Interviewer: The target is a DinB-like domain-containing protein from Chloroflexota: MPALYRKSLIVGLNADIPHYRQSTNIYDYFCKSFLLASIIKPHSRIIRRRTMENNTFKKWLLTLLPEIFGATEAEYGYILDNGRAGIFGTIDTLDAAAASAAPKPGAETIASHSGHTLYLMELFAAYSNGENPKADWPGSWKNRSIDQAAWNEMRAKIRATYEDILDFINKREDWNEDVMAASMILLGHCAYHLGEIKQLYSSTAQ

The starting binder is a nanobody, numbered sequentially along its chain: EVQLVESGGGLVQAGGSLRLSCVASGIIVSERSLAWYRQPPGNERDWVATIARRSIYYADSVKGRFTVSRDNAKNTLYLQMNSLEPEDTATYYCWDNRKQIWGQGTLVTVSS

Modelled complex:
Amino acid sequence: MPALYRKSLIVGLNADIPHYRQSTNIYDYFCKSFLLASIIKPHSRIIRRRTMENNTFKKWLLTLLPEIFGATEAEYGYILDNGRAGIFGTIDTLDAAAASAAPKPGAETIASHSGHTLYLMELFAAYSNGENPKADWPGSWKNRSIDQAAWNEMRAKIRATYEDILDFINKREDWNEDVMAASMILLGHCAYHLGEIKQLYSSTAQ
Amino acid sequence: EVQLVESGGGLVQAGGSLRLSCVASGIIVSERSLAWYRQPPGNERDWVATIARRSIYYADSVKGRFTVSRDNAKNTLYLQMNSLEPEDTATYYCWDNRKQIWGQGTLVTVSS
Repeated sequence: MPALYRKSLIVGLNADIPHYRQSTNIYDYFCKSFLLASIIKPHSRIIRRRTMENNTFKKWLLTLLPEIFGATEAEYGYILDNGRAGIFGTIDTLDAAAASAAPKPGAETIASHSGHTLYLMELFAAYSNGENPKADWPGSWKNRSIDQAAWNEMRAKIRATYEDILDFINKREDWNEDVMAASMILLGHCAYHLGEIKQLYSSTAQ
Repeated sequence: EVQLVESGGGLVQAGGSLRLSCVASGIIVSERSLAWYRQPPGNERDWVATIARRSIYYADSVKGRFTVSRDNAKNTLYLQMNSLEPEDTATYYCWDNRKQIWGQGTLVTVSS
């Protein structure tokens, strides 16, 4: 009886449940988030409340993402300790040899973490622009060893894509739960890889 | 629908100057991160410079000699190339970072 009872509760849900299960990877989640927008004529008080809530979320995203990248003029940090470099402050101090240094054979490097982070940022920007590129998550881990010309290019791409993402966030008005979740995943993912990069920096850039 | 059309290539003596143009359609140049790449004969395509909304970056090999700029009224990206060397001989391409799309290229030949 318990298993059948639980199946009955699950079956009581609609066909949308399979869509959530298919959205378990970050590519599917971003794609779903940007494709599910809808238009409604709600009561003006409801519109005003949601607009204020969306503006508050956007404000915090535009505060925290620049901090993680080390591109803020803010007096106080919410994520990073005072005097700590973000992504830019860390990777801009390194040449390609330092970025390619592995703590052991086969380990990921600052270069490969930076390249993987760039790949996620580029996907977010593409989906924000209404595109649906097919993700290659294993391929995003290229460039454990990188030459200086490619390292300079990668860092320029990270900055360019960061500025594109801030522009998309600043101009976006159609915030729904899925878009907010995708934005939080981007923020968390960038912060996670900053942590990996900083750890590698401490152990290899001496 | 995005199109990038490069022009201004040609033959120039070492030490000379050229200005390349990239006319864009389907995008607004002032709102885009754009780049210049070059492909020397028989070699892979090399990054030259990137212009983002708030910053400009150059490859080490061209710093101080090349300048990227844009004219928003003409929706055009420029590459001013000074003190040209034979090693600068290449087909030069415009690149839109967001769409990851190339232009058709324009040939620059620097003779010694």

How does it sit?

Designer: It lies against a mostly helical surface. Its framework residues Y37, W47 and D60 meet the target around N152, E153 and A156. CDR2 runs along target R159, E163 and D167, while CDR3 reaches E122, N129, E131, T161 and D164. All structures and outcomes here are computed, not measured.

Interviewer: In the binder's CDR3, N97 hydrogen-bonds to target T161. What does N97→R do?

Designer: The variant is predicted to bind far more weakly, and it cannot be placed reliably. Arginine may be too long for this spot, and its charge may sit badly near target K157.

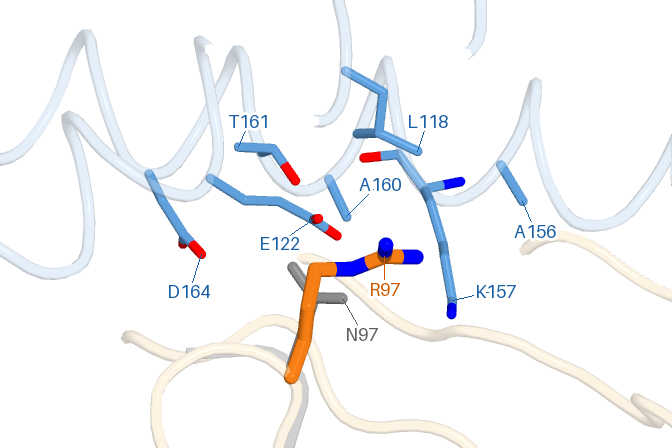
N97→R overlaid on the starting pose near target K157 and T161, with the old side chain gray, the new one orange and target residues blue. Here and below, any dashes link polar atoms that lie close in one sampled model; a bond that most other predictions lack is treated as absent in the text.

Interviewer: Binder R53, in CDR2, forms a salt bridge with target D167 and a backbone hydrogen bond to E163, though it lies near positive K171. And R53→F?

Designer: It scores far below the start, with no dependable pose. A neutral ring probably suits this acidic patch poorly, since it cannot keep the salt bridge.

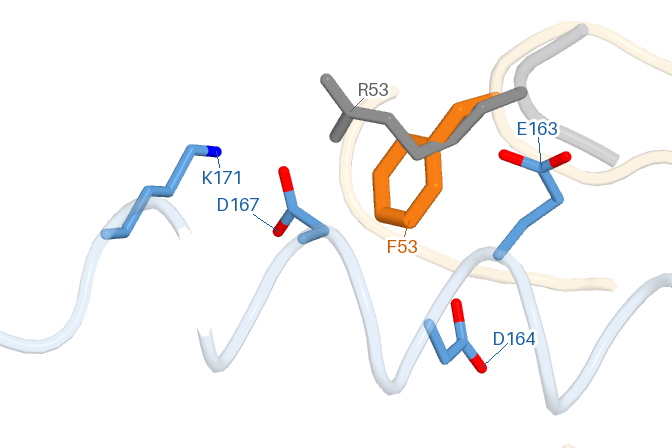
R53→F beside target E163, D164, D167 and K171.

Interviewer: What about N97→V, replacing the amide that bonds to target T161?

Designer: That is much inferior by the score, and its placement is uncertain. Valine's side chain cannot form hydrogen bonds, which may be the cost.

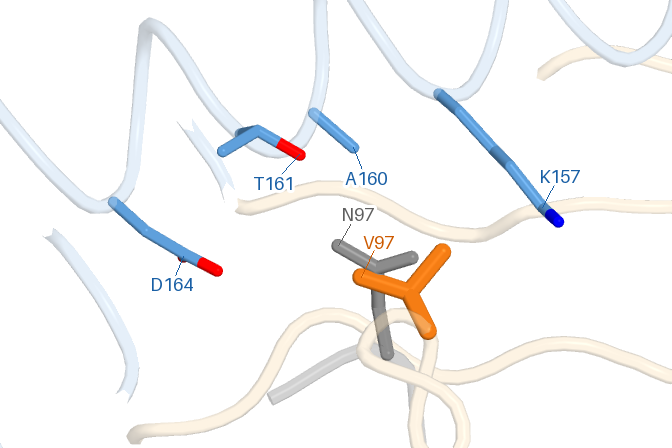
N97→V near target K157, A160 and T161.

Interviewer: Binder A52, in CDR2, only grazes target A160 and E163. How does A52→G fare?

Designer: Predicted binding is much weaker, and no convincing pose emerges. Such light contacts hardly explain that; glycine may make the loop too flexible.

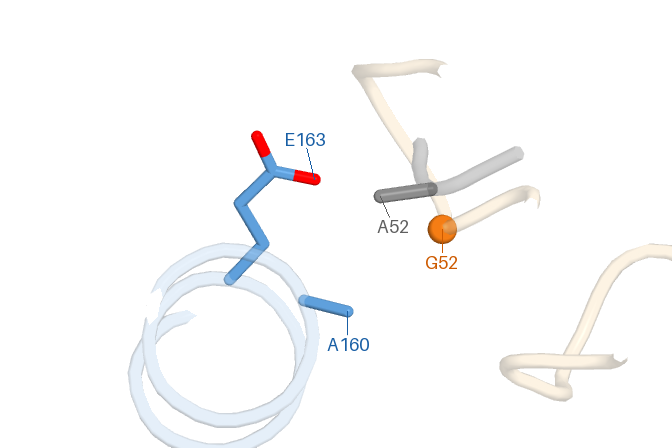
A52→G beside target A160 and E163.

Interviewer: Take N97→H, again at the hydrogen bond to target T161.

Designer: This variant scores far above the start and becomes the working design. H97 keeps the bond and also rests against target K157 and A160. A compact, polar ring seems to combine hydrogen bonding and packing better than arginine or valine can. Elsewhere, binder S33 switches its bond from target D164 to E163, T50 and A52 pick up packing, and E31 loses a salt bridge with target K171.

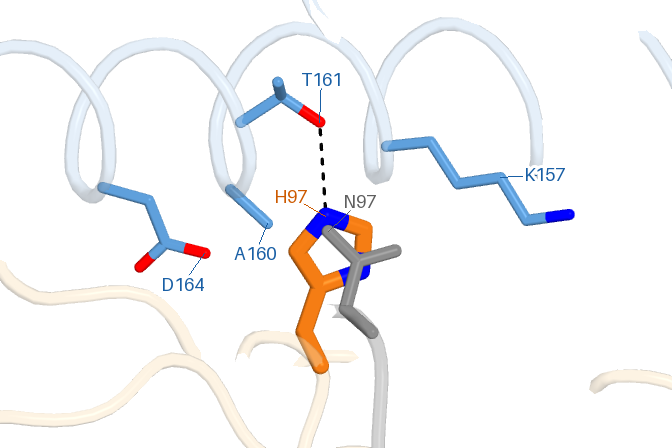
N97→H among target K157, A160, T161 and D164.

Interviewer: Binder R53 now leans on target E163 and still pairs with D167. What happens with R53→H?

Designer: The score falls far below the working design's, and the pose is unresolved. Histidine is shorter and mostly uncharged, so it probably cannot replace the salt bridge.

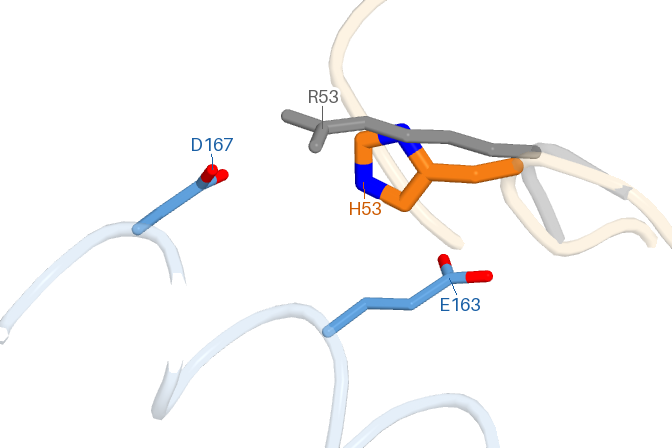
R53→H overlaid on the working design's pose, beside target E163 and D167.

Interviewer: In CDR2, binder Y57 lies against target R155, A156 and R159, hydrogen-bonding to the last. And Y57→H?

Designer: It is predicted to bind more weakly. H57 still meets A156 and R159, but loses R155 and the hydrogen bond, perhaps through shorter reach. The pose also shifts, taking binder T50 off target A156.

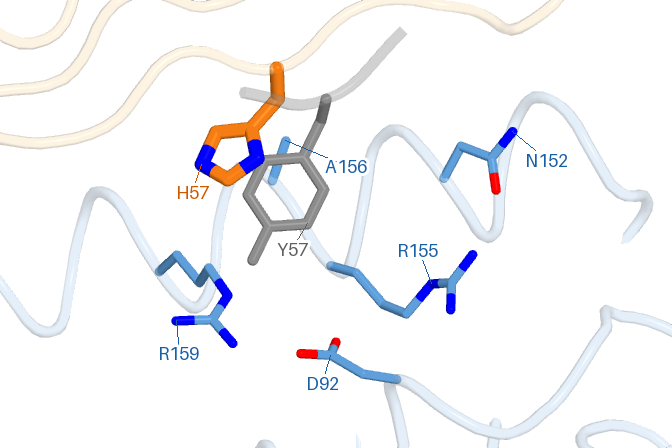
Y57→H near target R155, A156 and R159.

Interviewer: Binder Q100, in CDR3, has no consistent target contact in the working design. What comes of Q100→K?

Designer: It is superior by the score, so K100 joins H97 in the working design. The lysine has no lasting partner either, so contacts don't explain the gain. Longer-range attraction to the target's acidic residues is one possibility.

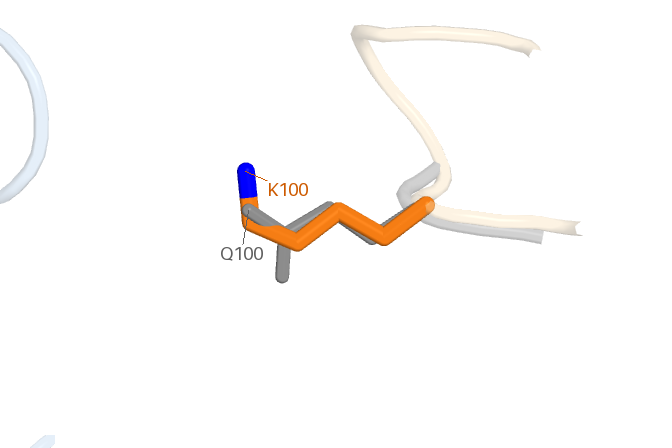
Q100→K, with no target residue close enough to be drawn.

Interviewer: Binder R98, in CDR3, forms salt bridges with target D164 and D167, touches F168 and sits near K171. How does R98→Q do?

Designer: The variant scores below the working design. Q98 gives up those contacts and lies against target N129, while binder S33 and R53 take up D164. Glutamine apparently offers too little in exchange.

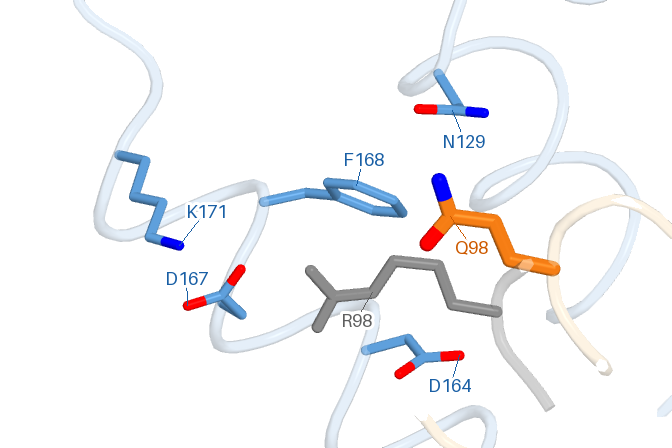
R98→Q among target N129, D164, D167 and F168.

Interviewer: With K100 present, binder Y57 hydrogen-bonds to target D92 as well as R159, and still touches R155 and A156. What does Y57→H do here?

Designer: Predicted binding weakens sharply. H57 retains contact with A156 and R159, but neither hydrogen bond. Tyrosine's hydroxyl seems valuable in this setting, though neighboring contacts also rearrange.

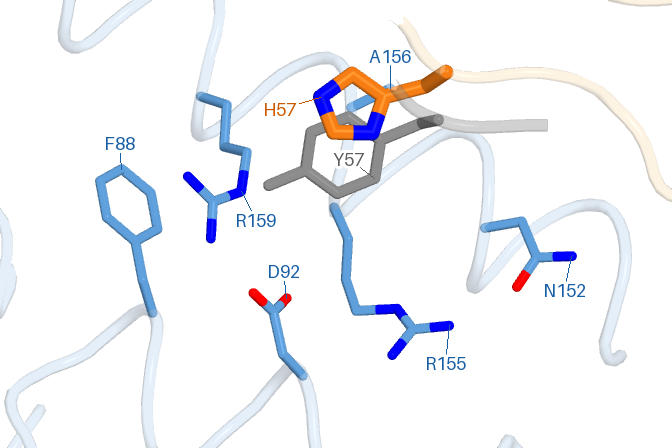
Y57→H near target D92, R155, A156 and R159.

Interviewer: And Y57→W, replacing that same tyrosine between target D92 and R159?

Designer: By the score, it is far inferior. W57 touches A156 and R159 but loses R155 and the hydrogen bonds. A larger ring apparently doesn't make up for them.

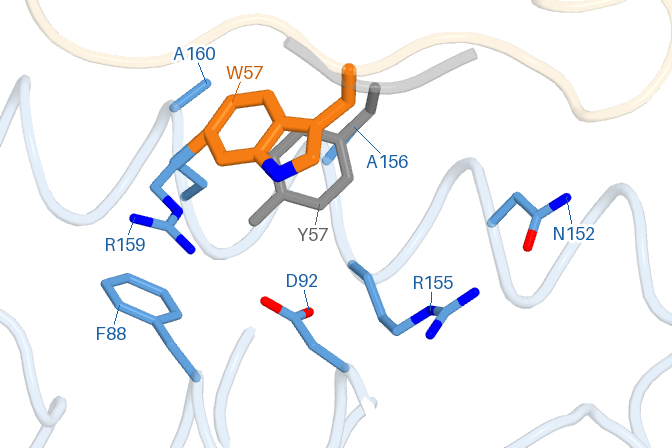
Y57→W near target D92, R155, A156 and R159.

Interviewer: Binder A52 now rests against target R159. What does A52→G give in this setting?

Designer: It lands far below the working design in score, without a trustworthy pose. As before, the methyl group may matter for loop shape as much as for contact.

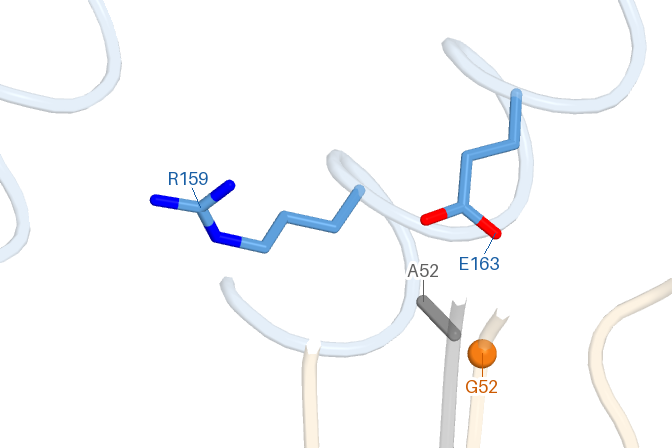
A52→G beside target R159 and E163.

Interviewer: What about R98→L, replacing the arginine that pairs with target D164 and D167 and touches F168?

Designer: This one is predicted to bind more tightly, and L98 enters the working design. The pose shifts, and leucine settles against target A125, N129 and F168. Binder S33 and R53 take up D164, but they do that with glutamine too. The likelier advantage is therefore leucine's nonpolar fit against A125 and F168.

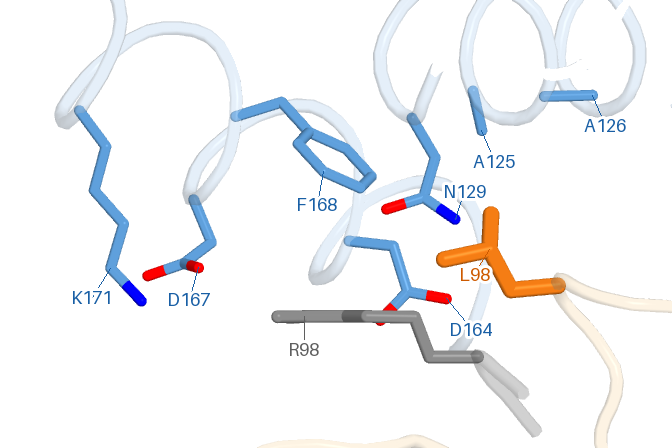
R98→L among target A125, N129, D164 and F168.

Interviewer: Binder R53 now forms salt bridges with both target D164 and D167, alongside its backbone bond to E163. And R53→K?

Designer: The score is essentially unchanged, and R53 stays. Lysine loses D164 but keeps the D167 bridge and the backbone bond. Taken with phenylalanine and histidine, this suggests that a positive charge reaching D167 is what counts.

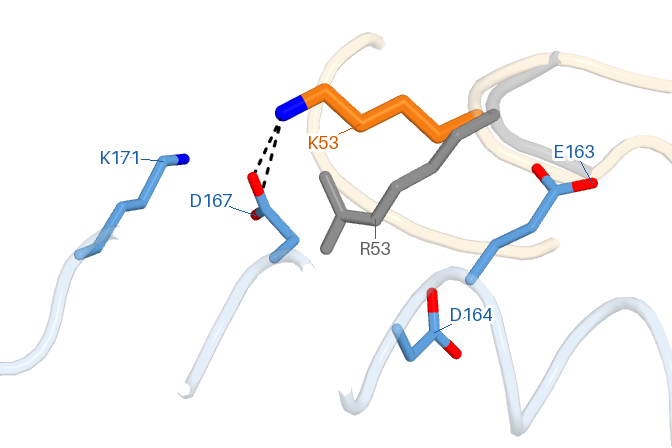
R53→K beside target E163, D164, D167 and K171.

Interviewer: Consider T50→I, R54→K and Y57→H together in the binder's CDR2. T50 just brushes target A156 and A160, R54's backbone bonds to E163, and Y57 lies against A156 and R159.

Designer: The combination scores above the working design, and all three swaps carry forward. I50 fits against both alanines, while K54 and H57 keep their predecessors' contacts. Binder Y37 gains a hydrogen bond to target K157, and S55 a backbone bond to E163. Isoleucine plausibly suits the nonpolar alanines, and Y57 had already lost its hydrogen bonds, perhaps making it easier to replace. Still, no single swap can be credited.

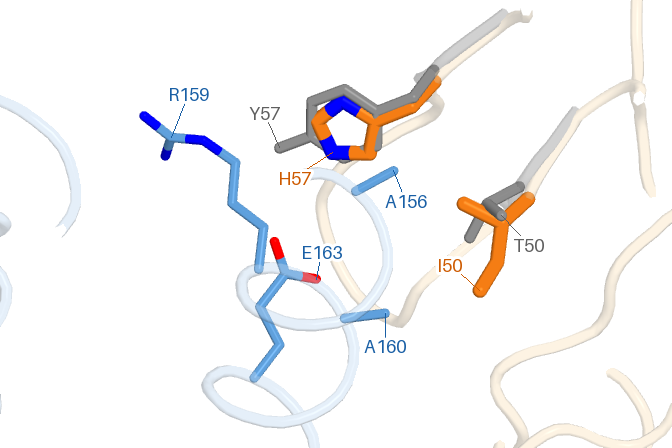
T50→I and Y57→H near target A156, R159, A160 and E163.

Interviewer: With binder I50 against target A156 and A160, what does I50→W do?

Designer: The prediction is for much weaker binding. W50 touches both alanines and also K157, and binder H97 gains a bond to target E122, but Y37 loses its bond to K157. The bulky ring probably crowds this space.

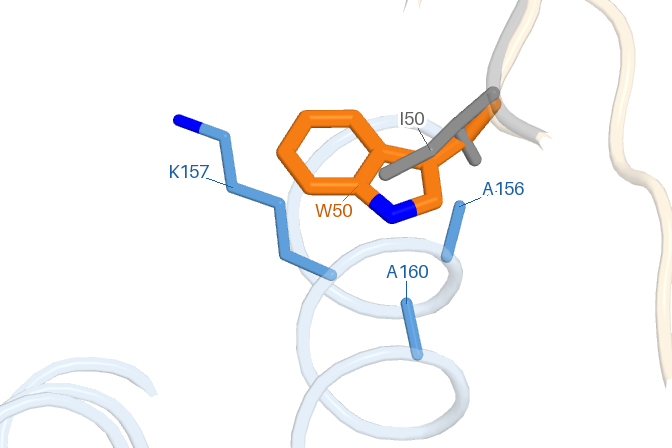
I50→W beside target A156, K157 and A160.

Interviewer: Which design comes out best overall?

Designer: The one carrying T50→I, R54→K, Y57→H, N97→H, R98→L and Q100→K. It scores far above the start, with a confidently predicted interface in which K100 now pairs with target E122. Its sequence is: EVQLVESGGGLVQAGGSLRLSCVASGIIVSERSLAWYRQPPGNERDWVAIIARKSIHYADSVKGRFTVSRDNAKNTLYLQMNSLEPEDTATYYCWDHLKKIWGQGTLVTVSS

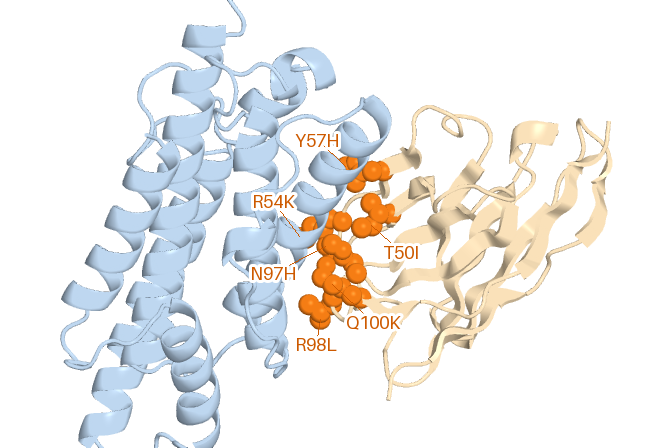
The whole final complex, with the target pale blue, the binder pale orange and side chains that differ from the start as orange spheres.

Interviewer: What does this target want from a binder?

Designer: The predictions favor nonpolar packing flanked by polar and charged partners. Binder position 97 does best with histidine, bonding to target T161 and touching K157. Position 98 favors leucine against A125 and F168, and 53 needs arginine or lysine facing D167. Isoleucine at 50 fits over A156 and A160, though it is only seen alongside other swaps. Binder K99 and K100 meet target E131 and E122, while framework Y37, W47 and D60 hold the region around N152 and E153.

The predictions disfavor glycine at 52, phenylalanine or histidine at 53, arginine or valine at 97, glutamine at 98, and tryptophan at 50 or 57. Position 57 depends on context: tyrosine is preferred where it hydrogen-bonds to the target, and histidine appears acceptable in a combination where those bonds are already gone.